Scientist: The target is a DUF3291 domain-containing protein from Actinomycetes: MPPLPWRTKLPASPHQEYLVMASRLPLRSHRTIPRFLGLTMSVARQLEGTSGLVGYRLLAQPMRKTFWTLSAWTDRDALDAFVRTMPHLAVMGKLRTQMGPTRFTTWMAPGSALPIAWDDAMERLRRVPAPEGPASR

The starting nanobody is: EVQLVESGGGQVETGGSLRLSCQASGSLADKSEMAWFRQRPGKEREFVATIDPSGTRTTYGSSVKGRFTISRDNAKSTVYLQMNSLKPEDTAVYYCYASHLNRRSWGQGTQVTVSS

Predicted complex (target, then binder):
């Protein structure tokens, strides 16, 4: 599936700092493209309804069983409000038993650096220590 | 579509206060995230504050946090910006902004001038 383009909700001020979050959501199964399309559309819909979001970009890789998110926020409180709502998406309920450990990172970036390139976001995510999975216990 | 009209701009001395209003009209006004931006002389437009449709979550730019308060009254379709402890650096044209799904609207702006 092709990556969605960057979507702007609040115009970025070039010299103002924004909180960027990147995440990697591995799935244990890659059975069908409709499941990845459904996930992508549900996350996009949730982001479009969120306040304090500057912009976002999503990427689904069915062959790698991986879903990526990239978003920029006006401050930490706005990001935290969004993060609290993500587990309650209906599509996440259907995928919960099929998900591996997620990885995420945040950093500050000036508005002139938006949109963040996927290569930059993925490199930053590679540097995050792998989380301990519940199944390894 | 949302139409936006700002008011309440003017001249005030350093340390003073001013309250801006933004009247919104249109069927989706109370479903919009509303924000204030400003453009200082010779500078790019910058984010000031935003408020969600219910009025319960607000976010501020770092230069105004603690001094400015955004609020909304959905019964009057109006968004406010209370500006306290004003500084000459706050001199700018202040713009109201509305965002709902894919629709974006800007007001025409109101001038705020803070004298030394």

Numbering runs sequentially along each chain, without an antibody scheme. Where does the nanobody sit?

Colleague: On the target's Arg7 to Gln16 loop and the patches around Ser51 and Thr74. Its CDRs take part, as do framework residues such as Phe37, Phe47 and Trp106. All structures and binding effects here are computed, not measured.

Scientist: The first round mutates the binder's CDR2: threonine 50 to aspartate and threonine 59 to asparagine. Thr50 grazes target Gly52, and Thr59 rests on target Thr74 and Asp75. How is the variant classified?

Colleague: As affinity-enhancing in the prediction, so it becomes the reference, our best so far. Asp50 packs against target Leu10 and Ser51 and hydrogen-bonds to the Gly52 backbone. Asn59 bonds to target Thr74 and touches Ser51, Gly52 and Ala78. Either new bond could explain the gain.

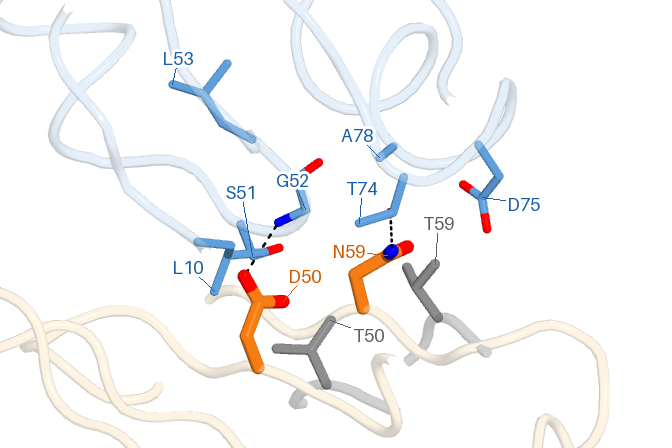
Threonine 50 to aspartate and threonine 59 to asparagine near target Ser51, Gly52 and Thr74, with old side chains gray, new ones orange and target residues blue. Here and below, any dashes link polar atoms that lie close in one sampled model; the text goes by what most predictions agree on, which may be fewer bonds.

Scientist: Binder Arg57 hydrogen-bonds to target Thr50. Could arginine 57 to phenylalanine tighten the hold?

Colleague: No, the predicted hold stays similar, and the reference stands. The ring settles against target Thr85, so the arginine's bond seems dispensable.

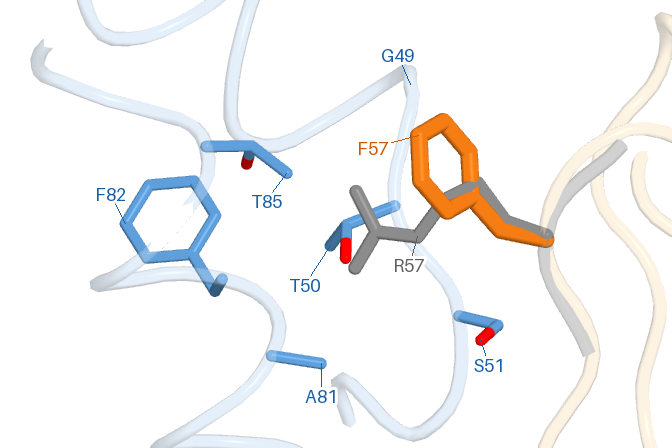
Arginine 57 to phenylalanine near target Thr50 and Thr85.

Scientist: Categorise asparagine 59 to leucine with arginine 104 to leucine. Asn59 bonds to target Thr74, while Arg104 in CDR3 only brushes target Thr8.

Colleague: Strongly affinity-reducing, as modelled, with no reliable placement of the binder. Leucine cannot make Asn59's hydrogen bond, though either mutation could be responsible.

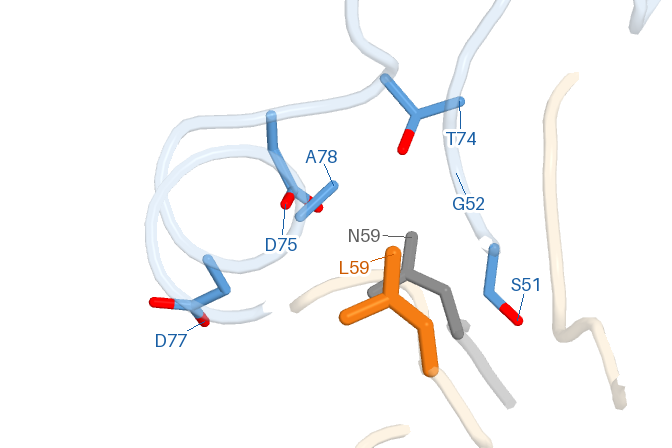
Asparagine 59 to leucine near target Ser51 and Thr74.

Scientist: Evaluate asparagine 59 to leucine with asparagine 102 to tyrosine instead. In the reference, CDR3's Asn102 bonds to target Arg7.

Colleague: Predicted affinity falls sharply, and the docking is again uncertain. Leu59 is common to both rounds, which suggests that this position needs a polar group without proving it.

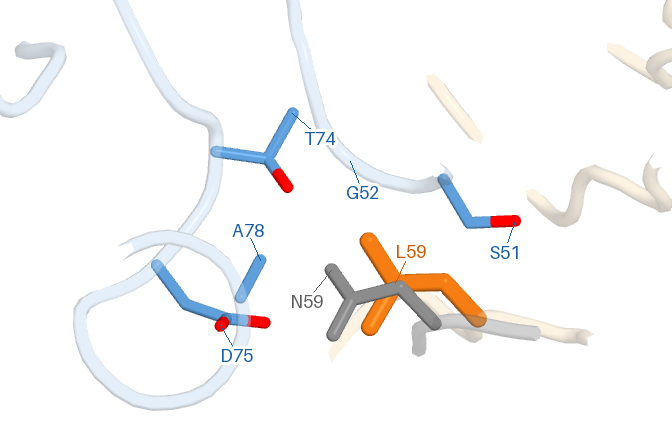
Asparagine 59 to leucine beside target Gly52, Thr74 and Ala78.

Scientist: In CDR3, Tyr97 bonds to the target's Lys9 backbone and lies against Leu10 and Pro11. Ser99 skims target Thr8 and Lys9. Does tyrosine 97 to leucine with serine 99 to threonine disrupt association?

Colleague: Yes, severely in the prediction, leaving no trustworthy arrangement. Leucine lacks both the ring and the hydroxyl, making it the likelier cause, although Thr99 may contribute.

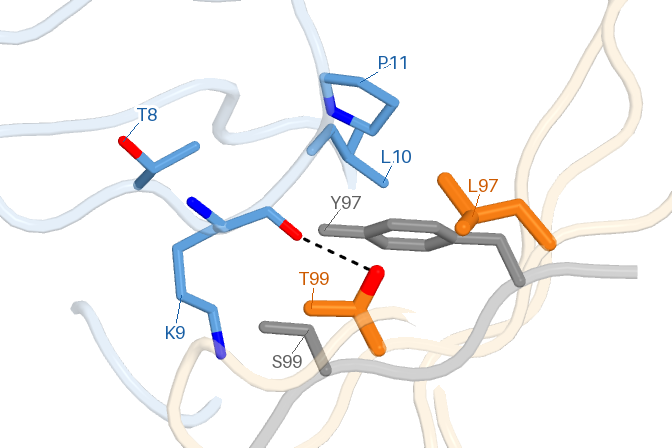
Tyrosine 97 to leucine and serine 99 to threonine along target Thr8 to Pro11.

Scientist: How would you classify serine 99 to tyrosine alone, starting from that same faint contact?

Colleague: As predicted to enhance affinity, and it becomes the reference. Tyr99 packs on target Lys9 and hydrogen-bonds to Glu48. Its length probably lets it reach a partner that serine cannot.

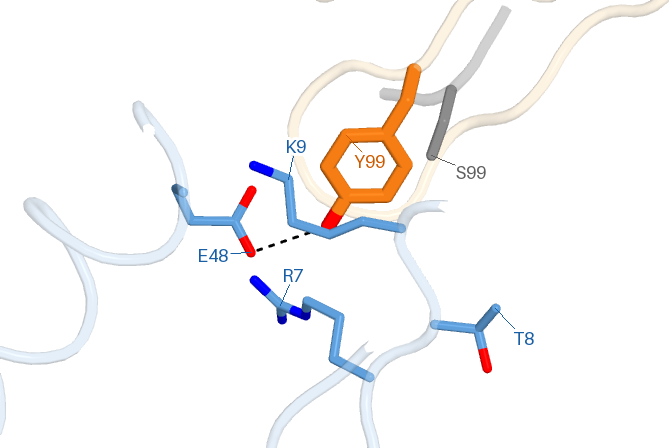
Serine 99 to tyrosine near target Lys9 and Glu48.

Scientist: CDR1's Glu33 now forms a salt bridge with target Lys9, and binder Asn102 leans on target Arg7. Could glutamate 33 to tyrosine with asparagine 102 to aspartate give a tighter hold?

Colleague: No, the modelled hold is looser. Tyr33 touches target Lys9, Leu10 and Ser51 and bonds to the Gly52 backbone, while Asp102 stays against Arg7. The lost salt bridge may outweigh those contacts, but the mutations aren't separated.

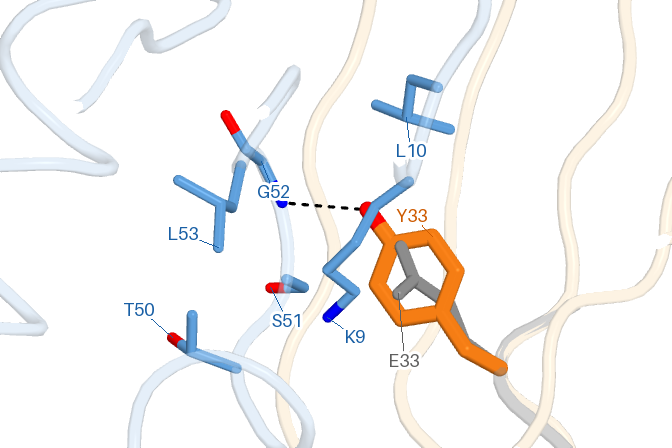
Glutamate 33 to tyrosine near target Lys9, Leu10 and Gly52.

Scientist: Categorise aspartate 50 to leucine with tyrosine 97 to glutamate. The old residues bond to the target backbone at Gly52 and Lys9, respectively.

Colleague: Heavily affinity-reducing in the prediction, with no convincing binding mode. Leucine cannot keep the first bond, and glutamate puts charge where a ring covered target Leu10 and Pro11. Both plausibly hurt.

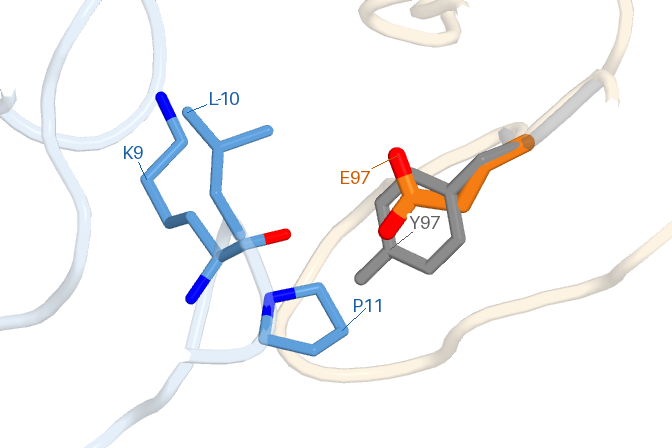
Tyrosine 97 to glutamate near target Lys9 to Pro11, with the variant overlaid on the reference pose.

Scientist: Evaluate tyrosine 97 to serine with tyrosine 99 to phenylalanine. Both tyrosines lie against target Lys9, and Tyr99 also bonds to target Glu48.

Colleague: Computed affinity drops steeply, and the binder's position is unresolved. Serine is probably too short to replace the ring, and phenylalanine has no hydroxyl for Glu48. Their shares are unknown.

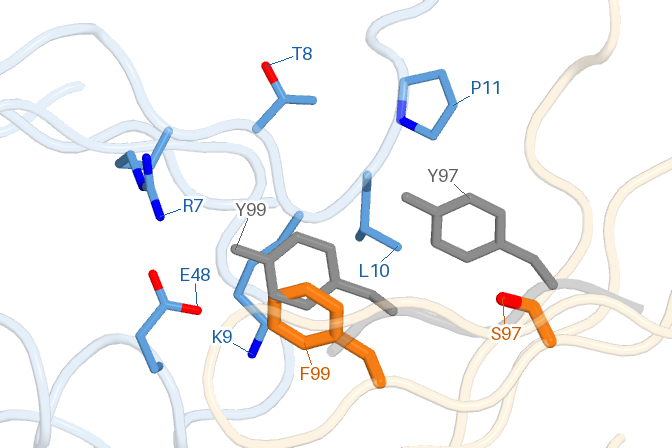
Tyrosine 97 to serine and tyrosine 99 to phenylalanine near target Lys9, Pro11 and Glu48.

Scientist: Binder Arg57 now only skirts target Gly49, Thr50, Ser51 and Thr85. Does arginine 57 to serine disrupt association?

Colleague: No, predicted association is essentially unaffected, and the reference keeps arginine. Ser57 bonds to target Ser51 without evident benefit. Like the phenylalanine result, this suggests a tolerant position at the rim.

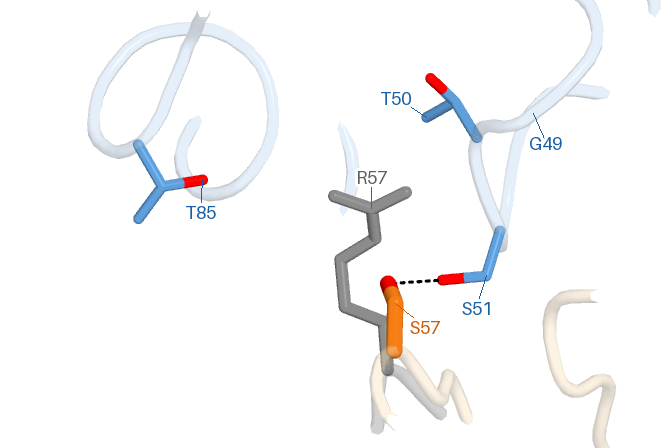
Arginine 57 to serine near target Thr50 and Ser51.

Scientist: Classify aspartate 50 to methionine. The aspartate touches target Ser51 and bonds to the Gly52 backbone.

Colleague: Strongly affinity-reducing, by prediction. Met50 packs on target Leu10, Ser51 and Gly52, but the bond disappears, as does a salt bridge from binder Lys65 to target Asp77. This single mutation suggests that greasy packing cannot replace the carboxylate.

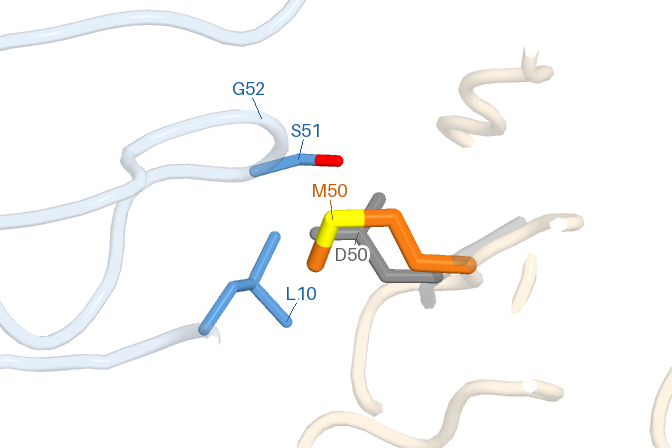
Aspartate 50 to methionine near target Leu10, Ser51 and Gly52.

Scientist: CDR1's Ala35 hardly reaches target Leu10, and CDR2's Asp52 hardly reaches target Gly49 and Ser51. Could alanine 35 to leucine with aspartate 52 to histidine tighten the hold?

Colleague: No, the expected hold is much looser, with no dependable docking. Both replacements are bulkier, so crowding is possible, but such slight contacts don't explain the result.

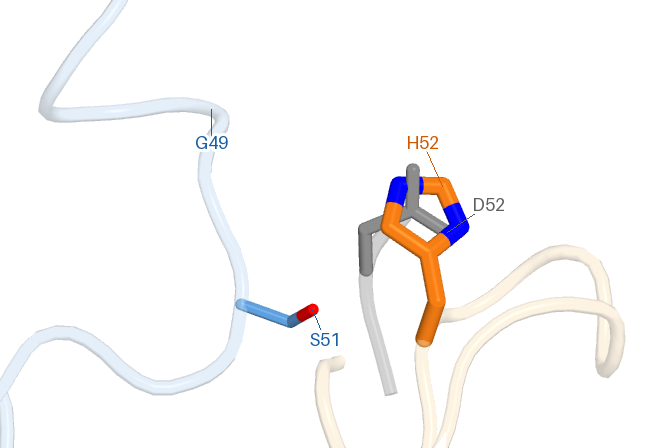
Aspartate 52 to histidine near target Gly49 and Ser51.

Scientist: Categorise aspartate 52 to asparagine with tyrosine 99 to arginine. Asp52 has those same glancing contacts, and Tyr99 spans target Lys9 and Glu48.

Colleague: Affinity-enhancing, as computed, and both enter the reference. Asn52 bonds to the target's Gly49 backbone. Arg99 forms a salt bridge with target Glu48, bonds to the Thr8 backbone and packs on Thr8 and Lys9. Together these apparently outweigh its closeness to the target's positive Arg7 and Lys9, though neither mutation can take sole credit.

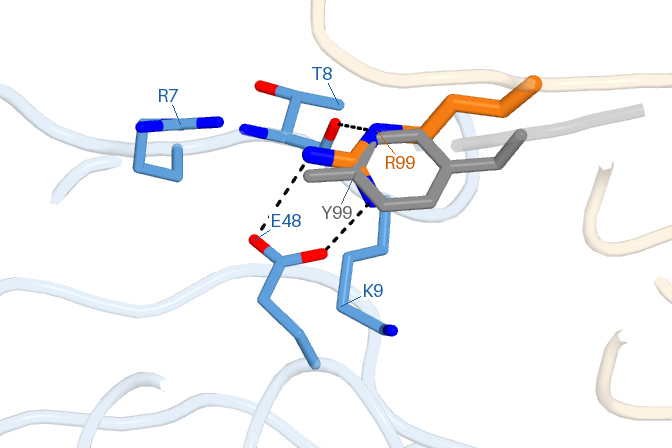
Tyrosine 99 to arginine among target Arg7, Thr8, Lys9 and Glu48.

Scientist: Evaluate glutamate 33 to glutamine with aspartate 50 to threonine. Glu33 pairs with target Lys9, and Asp50 bonds to target Gly52.

Colleague: Predicted affinity decreases greatly. Gln33 only brushes the target, and Thr50 keeps just the contact with target Leu10. Binder Asn52 and Asn59 also lose their bonds to target Gly49 and Thr74, although Asn59 finds others. Removing both acids seems to unsettle the polar network.

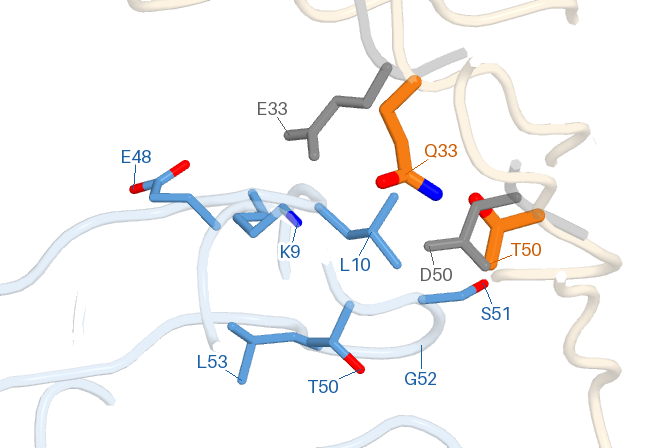
Glutamate 33 to glutamine and aspartate 50 to threonine near target Lys9, Leu10 and Gly52.

Scientist: Does arginine 57 to tyrosine with tyrosine 97 to glutamate disrupt association? Arg57 grazes target Gly49 and Ser51, while Tyr97 covers target Lys9 to Pro11.

Colleague: Yes, predicted association weakens, and the binder docks differently. Glu97 has no consistent contact, while Tyr57 meets target Leu19 and Thr106 to Met108, bonding to Thr106. Losing Tyr97 may release the original site, with Tyr57 perhaps favoring the other.

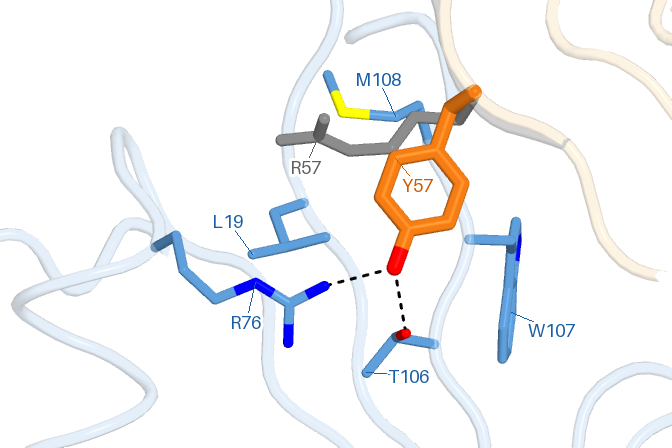
Arginine 57 to tyrosine near target Leu19 and Thr106 to Met108, with the reference overlaid on the variant's pose.

Scientist: Classify asparagine 59 to threonine with tyrosine 97 to glutamate. Asn59 bonds to target Thr74, and Tyr97 to the target's Lys9 backbone.

Colleague: Sharply affinity-reducing in the prediction, with no credible placement. The starting design docks with Thr59, so suspicion falls more on Glu97.

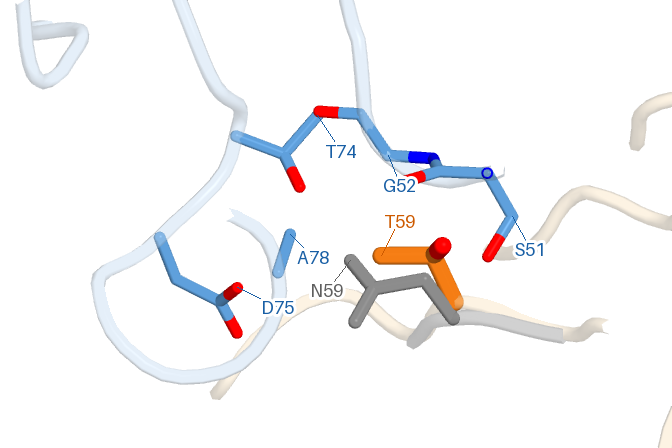
Asparagine 59 to threonine near target Ser51 and Thr74, with the variant overlaid on the reference pose.

Scientist: Could tyrosine 97 to leucine with arginine 99 to aspartate give a tighter hold? Both old residues lie along target Lys9, and Arg99 pairs with target Glu48.

Colleague: No, the modelled hold is far looser and the orientation uncertain. Aspartate could repel Glu48, while leucine again gives up the tyrosine's backbone bond.

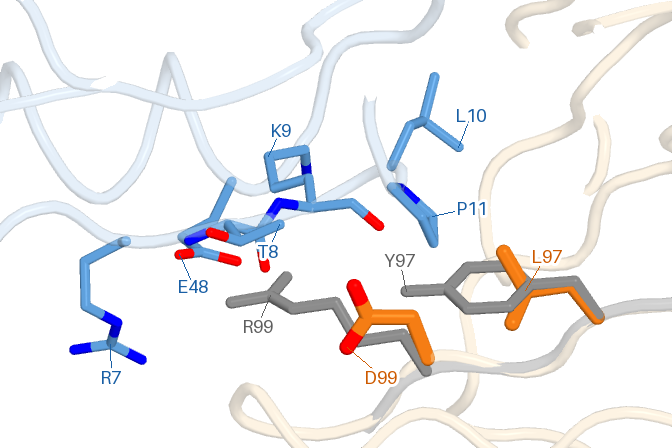
Tyrosine 97 to leucine and arginine 99 to aspartate near target Lys9 and Glu48, with the variant overlaid on the reference pose.

Scientist: Which design comes out best overall?

Colleague: The one carrying Asp50, Asn52, Asn59 and Arg99, predicted to bind far better than the start, with a confidently modelled interface: EVQLVESGGGQVETGGSLRLSCQASGSLADKSEMAWFRQRPGKEREFVADINPSGTRTNYGSSVKGRFTISRDNAKSTVYLQMNSLKPEDTAVYYCYARHLNRRSWGQGTQVTVSS

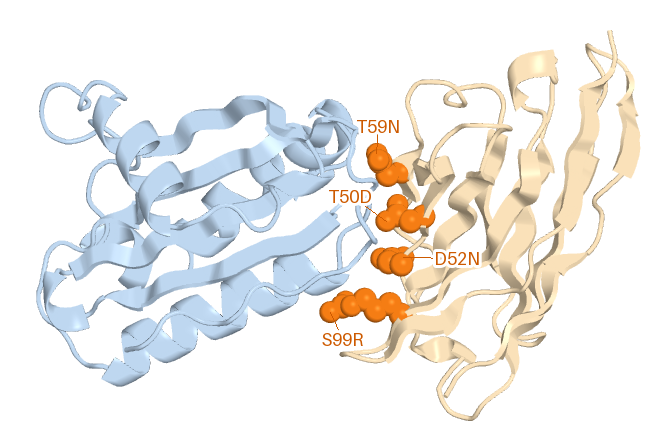
The final complex, with the target pale blue, the binder pale orange and side chains differing from the start as orange spheres.

Scientist: So what does this target want from a binder?

Colleague: The predictions favor aromatic cover for target Leu10 and Pro11, supplied by binder Phe37, Phe47, Tyr97 and Trp106. Of these, only Tyr97 is varied, and every replacement fares worse, though always alongside another mutation.

Around that patch they favor well-placed polar groups. Binder Asp50 bonds to target Gly52, and asparagines at binder positions 52 and 59 bond to target Gly49 and Thr74. Binder Glu33 pairs with target Lys9, and binder Lys65 with target Asp75 and Asp77. Position 99 suits a long hydrogen-bond donor that reaches target Glu48, such as tyrosine or arginine, while position 57 accepts serine or phenylalanine with little change.

The predictions argue against hydrophobic replacement of Asp50 and, less directly, against leucine at 59, removing the charge at 33, adding bulk at 35 and 52 together, or giving up Tyr97.